# Mutating a minibinder against a transcobalamin-like domain

Our target was a transcobalamin-like C-terminal domain-containing protein from Bacilli.

Target sequence: MKKWLFLMSASATLVACGTEATETAESINQANDLIEVTINVAVDGETIEDGSITSNVEEDAVLFDVMEASFDVEDEDGFITAINGYEQDEDANKYWLFDLNGEMAPVGAQDLELSDGDVVDFNLEELE

Starting binder: QELEIEPLKSMGSGKGGMYIIRARYDGKILGLPLPFSLEAAEELREKAAELPKEEKIERMREAFEEMDEDDPRVREARERFEEFVEEIR

Every structure and binding effect described here was predicted, not measured.

## 1. Y19E/L30Q/E42Q/R73E

We began with the starting design as the parent, our name for the best design so far. Its strand residue Y19 lay against target M104 and hydrogen-bonded to the A105 backbone. Binder R73 touched target F79, while L30 and E42 grazed N93 and M104.

Applied to this binder, Y19E/L30Q/E42Q/R73E was predicted to be detrimental to binding. No reliable pose emerged, so the parent stayed. Carboxylates probably made poor neighbours for the hydrophobic target residues M104 and F79.

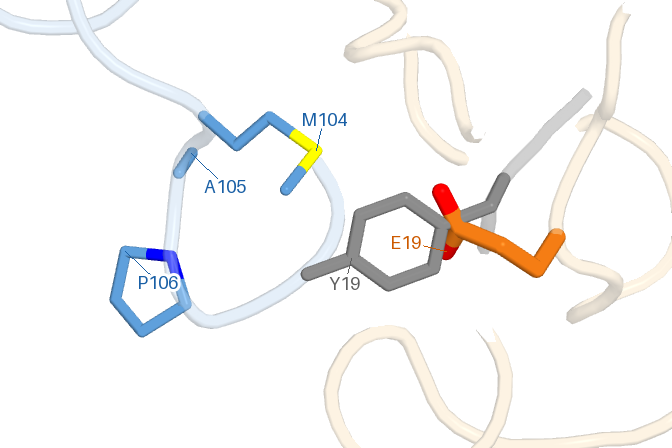
Y19E laid onto the parent's pose near target M104, A105 and P106, with the old side chain gray, the new one orange and target residues blue. Here and below, any dashes link polar atoms that lie close in one sampled model; only those that persist from model to model count as bonds in the text.

## 2. G14S/R22N

The binder's loop residue G14 made a backbone hydrogen bond with target G78. Its strand residue R22 rested against target E128 and bonded to that residue's backbone.

In this model, G14S/R22N appeared to leave the binder worse at binding, and its placement became uncertain. Serine may have restricted a turn that needed glycine, or asparagine may have fallen short of E128.

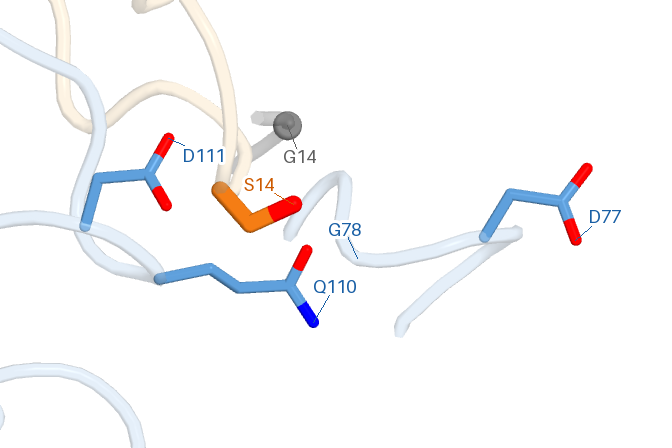
G14S laid onto the parent's pose, with target D77, G78, Q110 and D111.

## 3. L8E/S10A/S13A/K15D

Binder L8 touched target L127, S13 touched F79, and K15 brushed Q110 and D111. Binder S10 paired backbones with target F98 and also hydrogen-bonded to the A105 backbone.

With L8E/S10A/S13A/K15D engineered in, the target was expected to find a looser partner. The complex could not be modelled with confidence. Adding two carboxylates against an acidic target, and removing the S10 hydroxyl, were plausible costs.

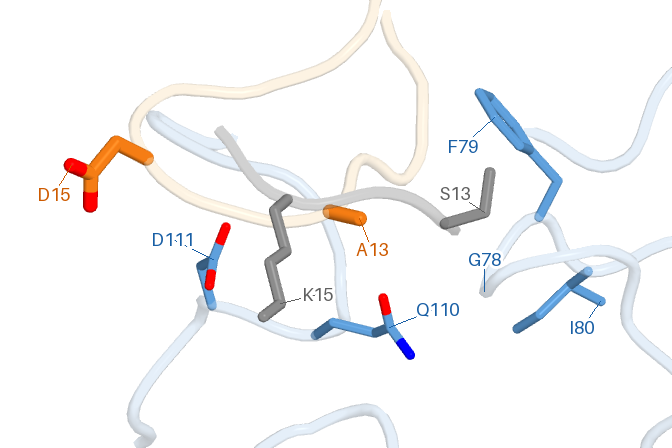
S13A and K15D laid onto the parent's pose, with target G78, F79, I80, Q110 and D111.

## 4. G16P/R24K

The backbone of binder G16, in the loop, hydrogen-bonded to target G108 and D111. Binder R24, on the second strand, reached the backbone of target E128.

With G16P/R24K, the predicted complex seemed more loosely bound, and no dependable pose came back. Proline lacks an amide hydrogen and restricts the backbone, so it may have disrupted the loop's bonding.

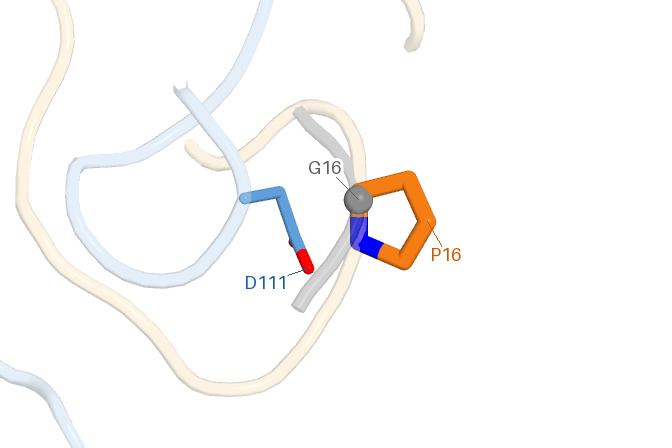
G16P beside target D111.

## 5. L8D/L38R

Here we had two binder leucines: L8 against target L127, and L38, in the first helix, against M104 and P106.

L8D/L38R was predicted to be detrimental to binding, with no trustworthy arrangement of the chains. Arginine probably suited the nonpolar M104 and P106 poorly, and aspartate added negative charge near the target's acidic C-terminus.

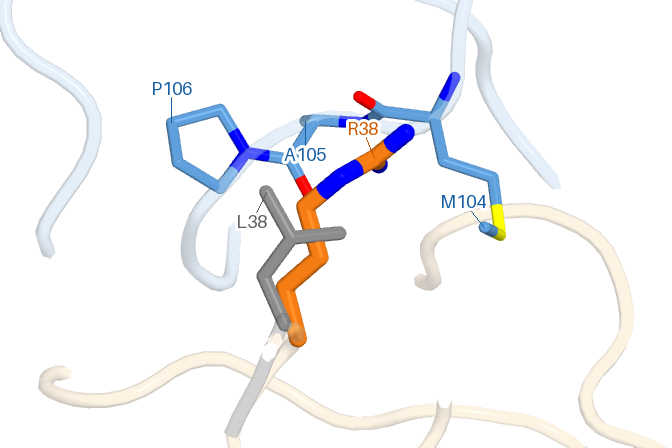
L38R laid onto the parent's pose, with target M104, A105 and P106.

## 6. S13M/G31I

Binder S13 sat against target F79. On the third strand, G31 used its backbone to hydrogen-bond to target N93 and Y95.

In this model, S13M/G31I appeared to leave the binder worse at binding. Its position was unresolved, and the starting design remained the parent. Both mutations added bulk where the binder approached closely, so crowding was a reasonable guess.

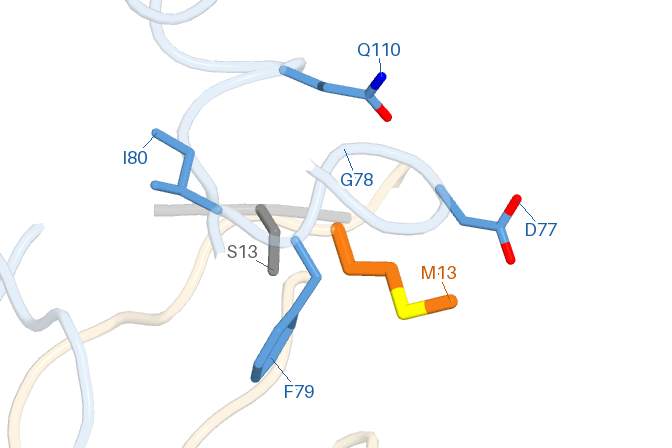
S13M with target D77, G78, F79, I80 and Q110.

## 7. I20V/L38F

From the second strand, binder I20 touched target Y95, L97 and L127. Binder L38 covered target M104 and P106.

With I20V/L38F engineered in, the target was expected to find an essentially unchanged partner. Both new side chains kept the old contacts, and binder P33 settled against target Y95. These hydrophobic exchanges seemed tolerated, but they were not carried forward.

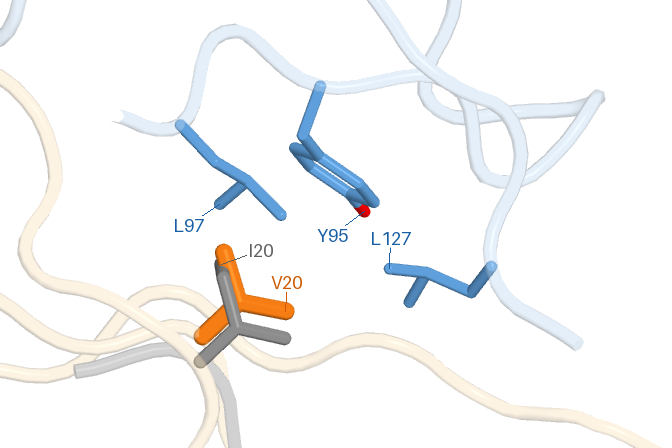
I20V with target Y95, L97 and L127.

## 8. L8K/M11L/G12A/G17A

Binder L8 touched target L127, and M11 touched F79. Two glycines in the binder's loop made only glancing contacts: G12 near target I80, W96 and F98, and G17 near P106, V107 and G108.

With L8K/M11L/G12A/G17A, the predicted complex seemed more tightly bound, and this candidate became the parent. A12 nestled against target I80 and W96, forming backbone hydrogen bonds with both. L11 added target Y95, A17 met V107, and G14 gained backbone bonds to A109 and Q110, while K8 only skimmed L127. The alanines may have filled small gaps and steadied the loop, though no mutation was tested alone.

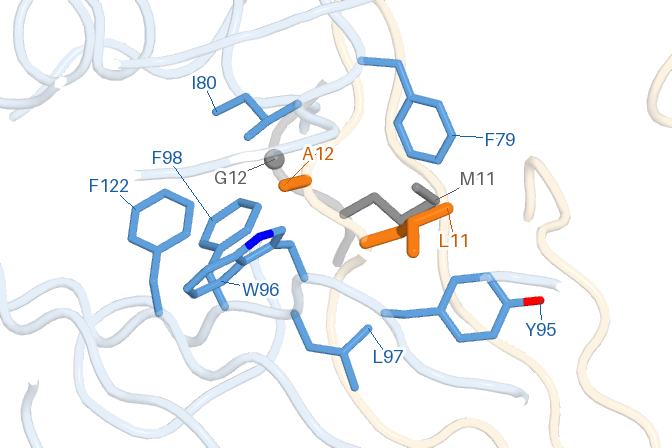
G12A and M11L with target F79, I80, Y95, W96, L97, F98 and F122.

## 9. Y19I/P33V/A41Q/E42S

Binder Y19 still engaged target M104 and A105. P33 grazed target Y95 and A41 grazed M104, while E42 lay against M104, close to the like-charged E103.

Applied to this parent, Y19I/P33V/A41Q/E42S was predicted to be strongly detrimental to binding. We got no credible pose. Losing tyrosine's ring and hydroxyl may have outweighed any relief from charge repulsion.

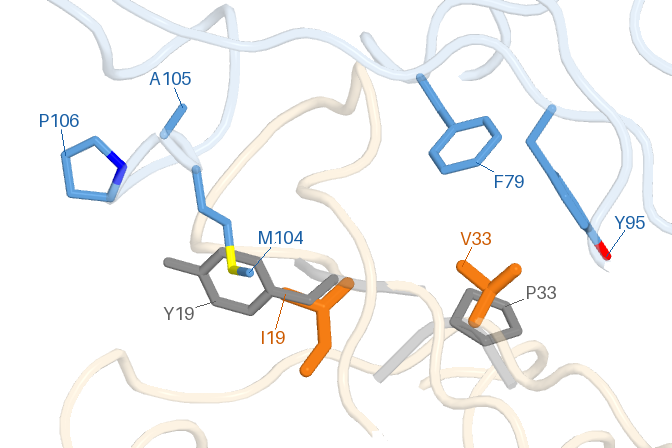
Y19I and P33V with target F79, Y95, M104, A105 and P106.

## 10. K9R/R24L/L38T/E42K

Binder K9, on the first strand, lay across target L97 and formed salt bridges with D99 and E125. R24 bonded to the target's E128 backbone, L38 touched M104 and P106, and E42 sat by E103 and M104.

In this model, K9R/R24L/L38T/E42K appeared to leave the binder far worse at binding, without a settled pose. Leucine could not supply R24's hydrogen bond, and threonine offered less hydrophobic surface than L38, but the cause remained uncertain.

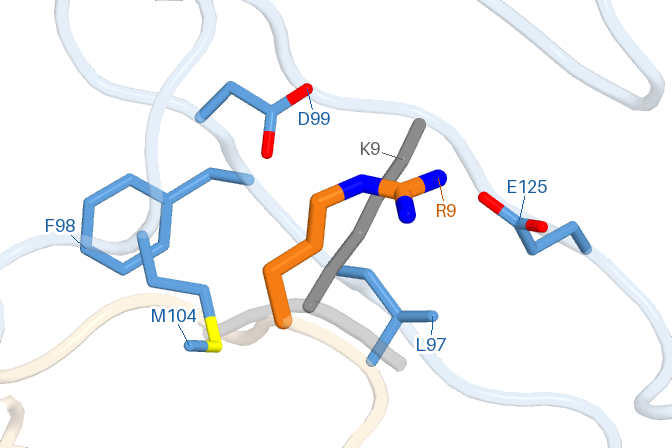
K9R laid onto the parent's pose, with target L97, F98, D99, M104 and E125.

## 11. I20A/R73F

Binder I20 had been touching target Y95, L97 and L127. In this parent, R73 on the third helix had no consistent target contact.

With I20A/R73F engineered in, the target was expected to find a much tighter partner, and we had a new parent. F73 met target F79 and Y95, while A20 kept only L127. Binder P33 closed onto target Y95 and L127, and R80 bonded to N93, although the K9 bridge to target D99 and the R24 bond to E128 disappeared. Perhaps alanine let the surfaces settle together while phenylalanine covered the aromatic patch.

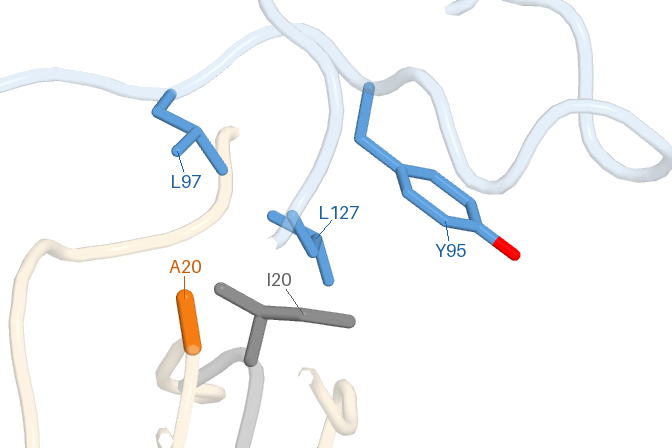
I20A with target Y95, L97 and L127.

## 12. L11F/L38I

Binder L11 now touched target F79, Y95 and L97, and L38 remained against M104 and P106.

With L11F/L38I, the predicted complex seemed much more loosely bound, and the binder could not be placed reliably. A ring may have been too large at position 11, or isoleucine's branching may have fitted badly at 38.

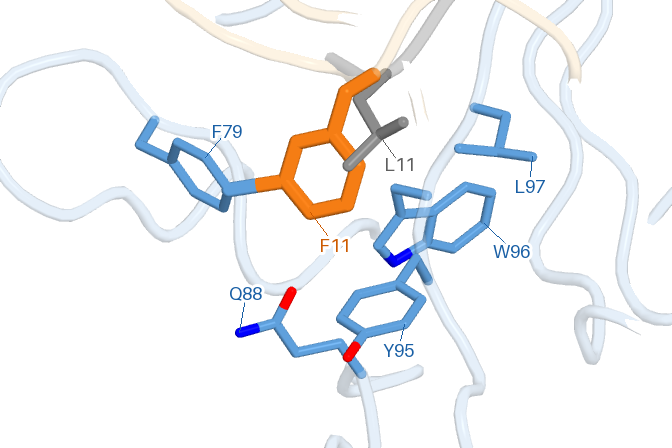
L11F with target F79, Q88, Y95, W96 and L97.

## 13. A12N/A20I

Binder A12 sat among target I80, W96 and F122, bonding to the first two through its backbone. A20 touched target L127.

A12N/A20I was predicted to be strongly detrimental to binding. N12 still hydrogen-bonded to target I80 and W96, and I20 reached L97, but binder S13, G31 and P33 lost contacts with target F79, N93 and Y95, respectively. A polar amide may have suited the hydrophobic pocket poorly, or restoring isoleucine may have pushed the surfaces apart.

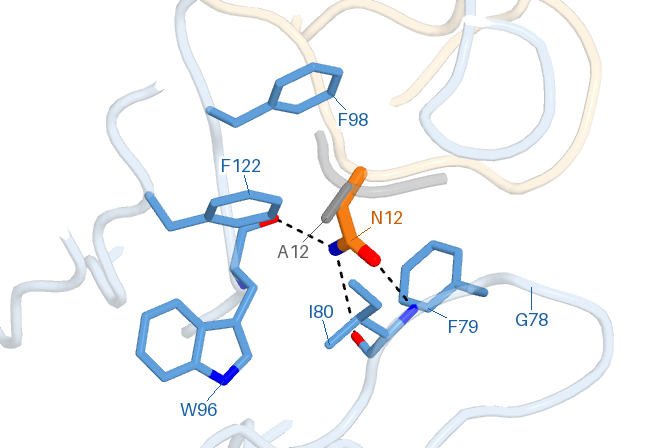
A12N with target G78, F79, I80, W96, F98 and F122.

## 14. L11A/A12P

These were neighbours in the binder's loop. L11 touched target F79, Y95 and L97, and A12 occupied the pocket by I80, W96 and F122.

In this model, L11A/A12P appeared to leave the binder better at binding, so it became the parent. P12 fitted against target F79, I80, W96 and F98, keeping the backbone bond to I80 but not to W96. A11 touched only F79, and binder S13 and F73 lost that contact. Proline plausibly filled the pocket and stiffened the loop, with alanine making room.

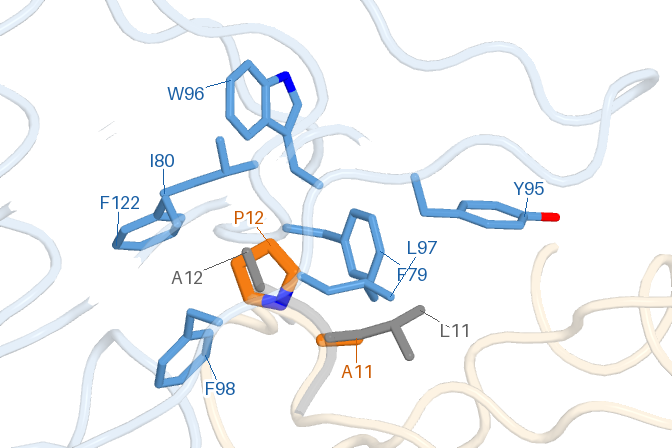
A12P and L11A with target F79, I80, Y95, W96, L97, F98 and F122.

## 15. S10A/I29N

Binder S10 paired with target F98 and hydrogen-bonded to the A105 backbone. I29, on the third strand, touched target E128 and bonded to N93 through its backbone.

With S10A/I29N engineered in, the target was expected to find a much looser partner. A10 kept the F98 pairing but lost the A105 bond, and N29 only brushed its target neighbours. Losing hydrogen bonds at two separate sites probably contributed.

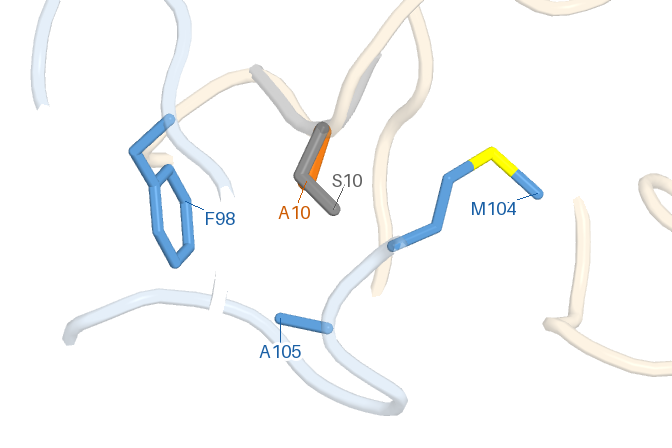
S10A with target F98, M104 and A105.

## 16. G14K/I29V

Binder G14 made backbone hydrogen bonds with target G78, A109 and Q110, while I29 engaged N93 and E128.

With G14K/I29V, the predicted complex seemed far more loosely bound. V29 preserved its contacts. K14 reached target F64 and kept a bond to Q110 but lost G78 and A109, and binder A11 and P12 slipped off target F79. As with serine earlier, a side chain here may have distorted the turn.

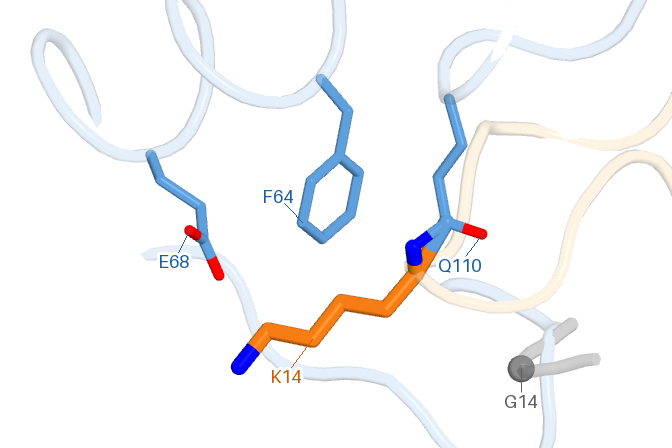
G14K with the old binder laid onto the new pose, showing target F64, E68 and Q110.

## 17. K15T/E76I

Binder K15 lay against target Q110 and formed a salt bridge with D111. On the third helix, E76 sat near the like-charged target E90.

Applied to this parent, K15T/E76I was predicted to be strongly detrimental to binding. T15 touched target F79 instead, P12 lost that contact, and I76 found no stable partner. Losing the bridge and shifting the loop probably cost more than removing the repulsion gained.

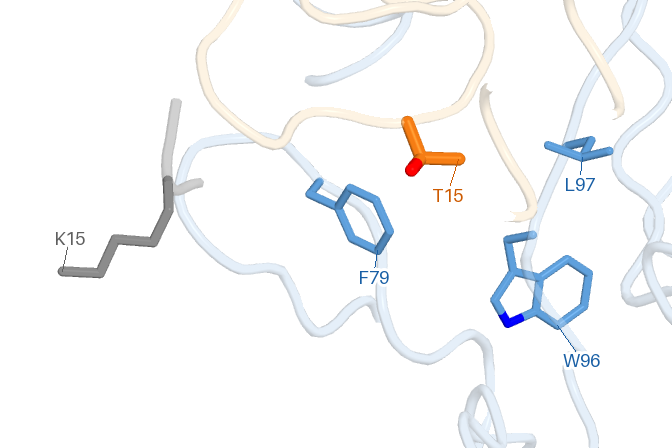
K15T with the old binder laid onto the new pose, showing target F79, W96 and L97.

## 18. A17L/L30I/P33K/E42K

Binder A17 rested against target V107, and P33 against F79 and Y95. L30 and E42 only skimmed target N93 and M104.

In this model, A17L/L30I/P33K/E42K appeared to leave the binder much worse at binding, with no convincing pose. Leucine may have crowded the loop, or lysine at 33 may have disturbed the aromatic patch.

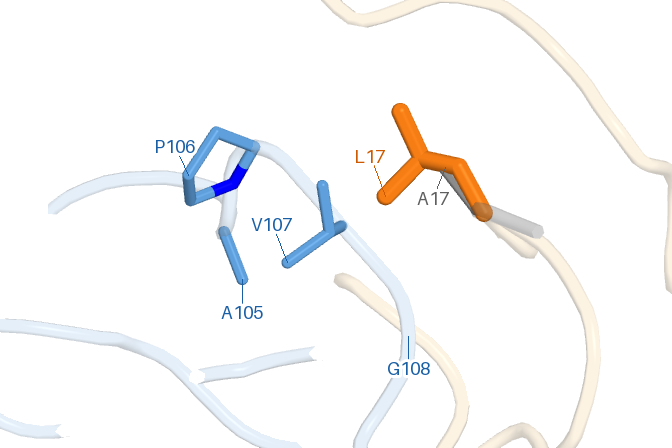
A17L with target A105, P106, V107 and G108.

## 19. Y19L/F73W

Binder Y19 touched target M104 and bonded to the A105 backbone. F73 had no persistent target contact in this parent.

With Y19L/F73W engineered in, the target was expected to find a far looser partner. L19 kept M104 but lost the hydrogen bond. W73 reached target F79, while binder P12, K15 and A17 lost their respective links to target F79, D111 and V107. Tyrosine may have been anchoring the loop, or tryptophan may have displaced it.

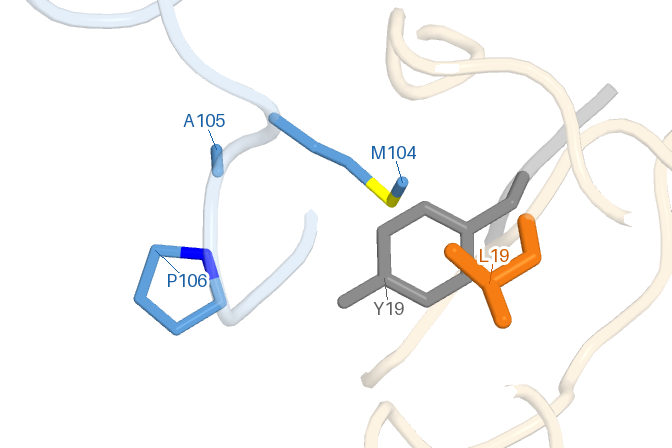
Y19L with target M104, A105 and P106.

## The resulting design

Candidate 14 was the best overall. It carried L8K/M11A/G12P/G17A/I20A/R73F and was predicted to bind far better than the start, with a confidently modelled interface.

Final binder: QELEIEPKKSAPSGKGAMYAIRARYDGKILGLPLPFSLEAAEELREKAAELPKEEKIERMREAFEEMDEDDPFVREARERFEEFVEEIR

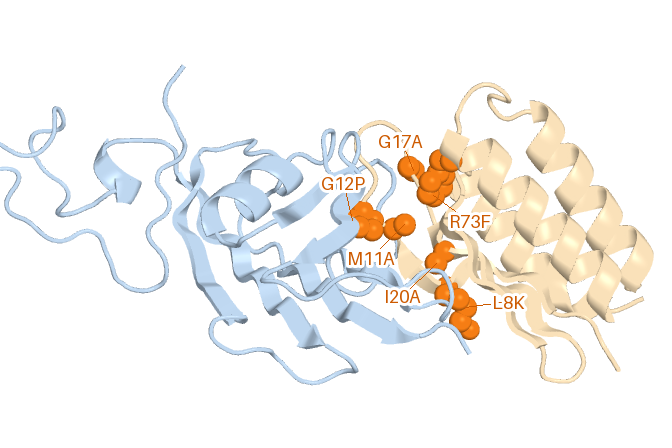
The final complex, with the target pale blue, the binder pale orange and side chains that differ from the start as orange spheres.

## What this target wants

Because mutations always came in groups, each preference here is an inference. The predictions favored a close-fitting binder loop, with compact, nonpolar proline or alanine at 12 in the pocket of target I80, W96 and F98. They favored alanine at 11 alongside that proline, alanine at 17 against target V107, and glycines at 14 and 16 for backbone bonding.

Around that loop, they favored binder S10 and Y19 bonding to target A105, and positive charges on K9 and K15 facing target D99, E125 and D111. Binder R22, I29 and G31 held the target's E128, N93 and Y95. The hydrophobic patches suited alanine at binder position 20, proline at 33 and leucine or phenylalanine at 38. Phenylalanine at 73 arrived with a large predicted gain, though its direct contacts did not last.

The predictions argued against crowding the loop, adding carboxylates against this acidic target, putting polar groups on its hydrophobic patches, and giving up the hydroxyls of binder S10 and Y19.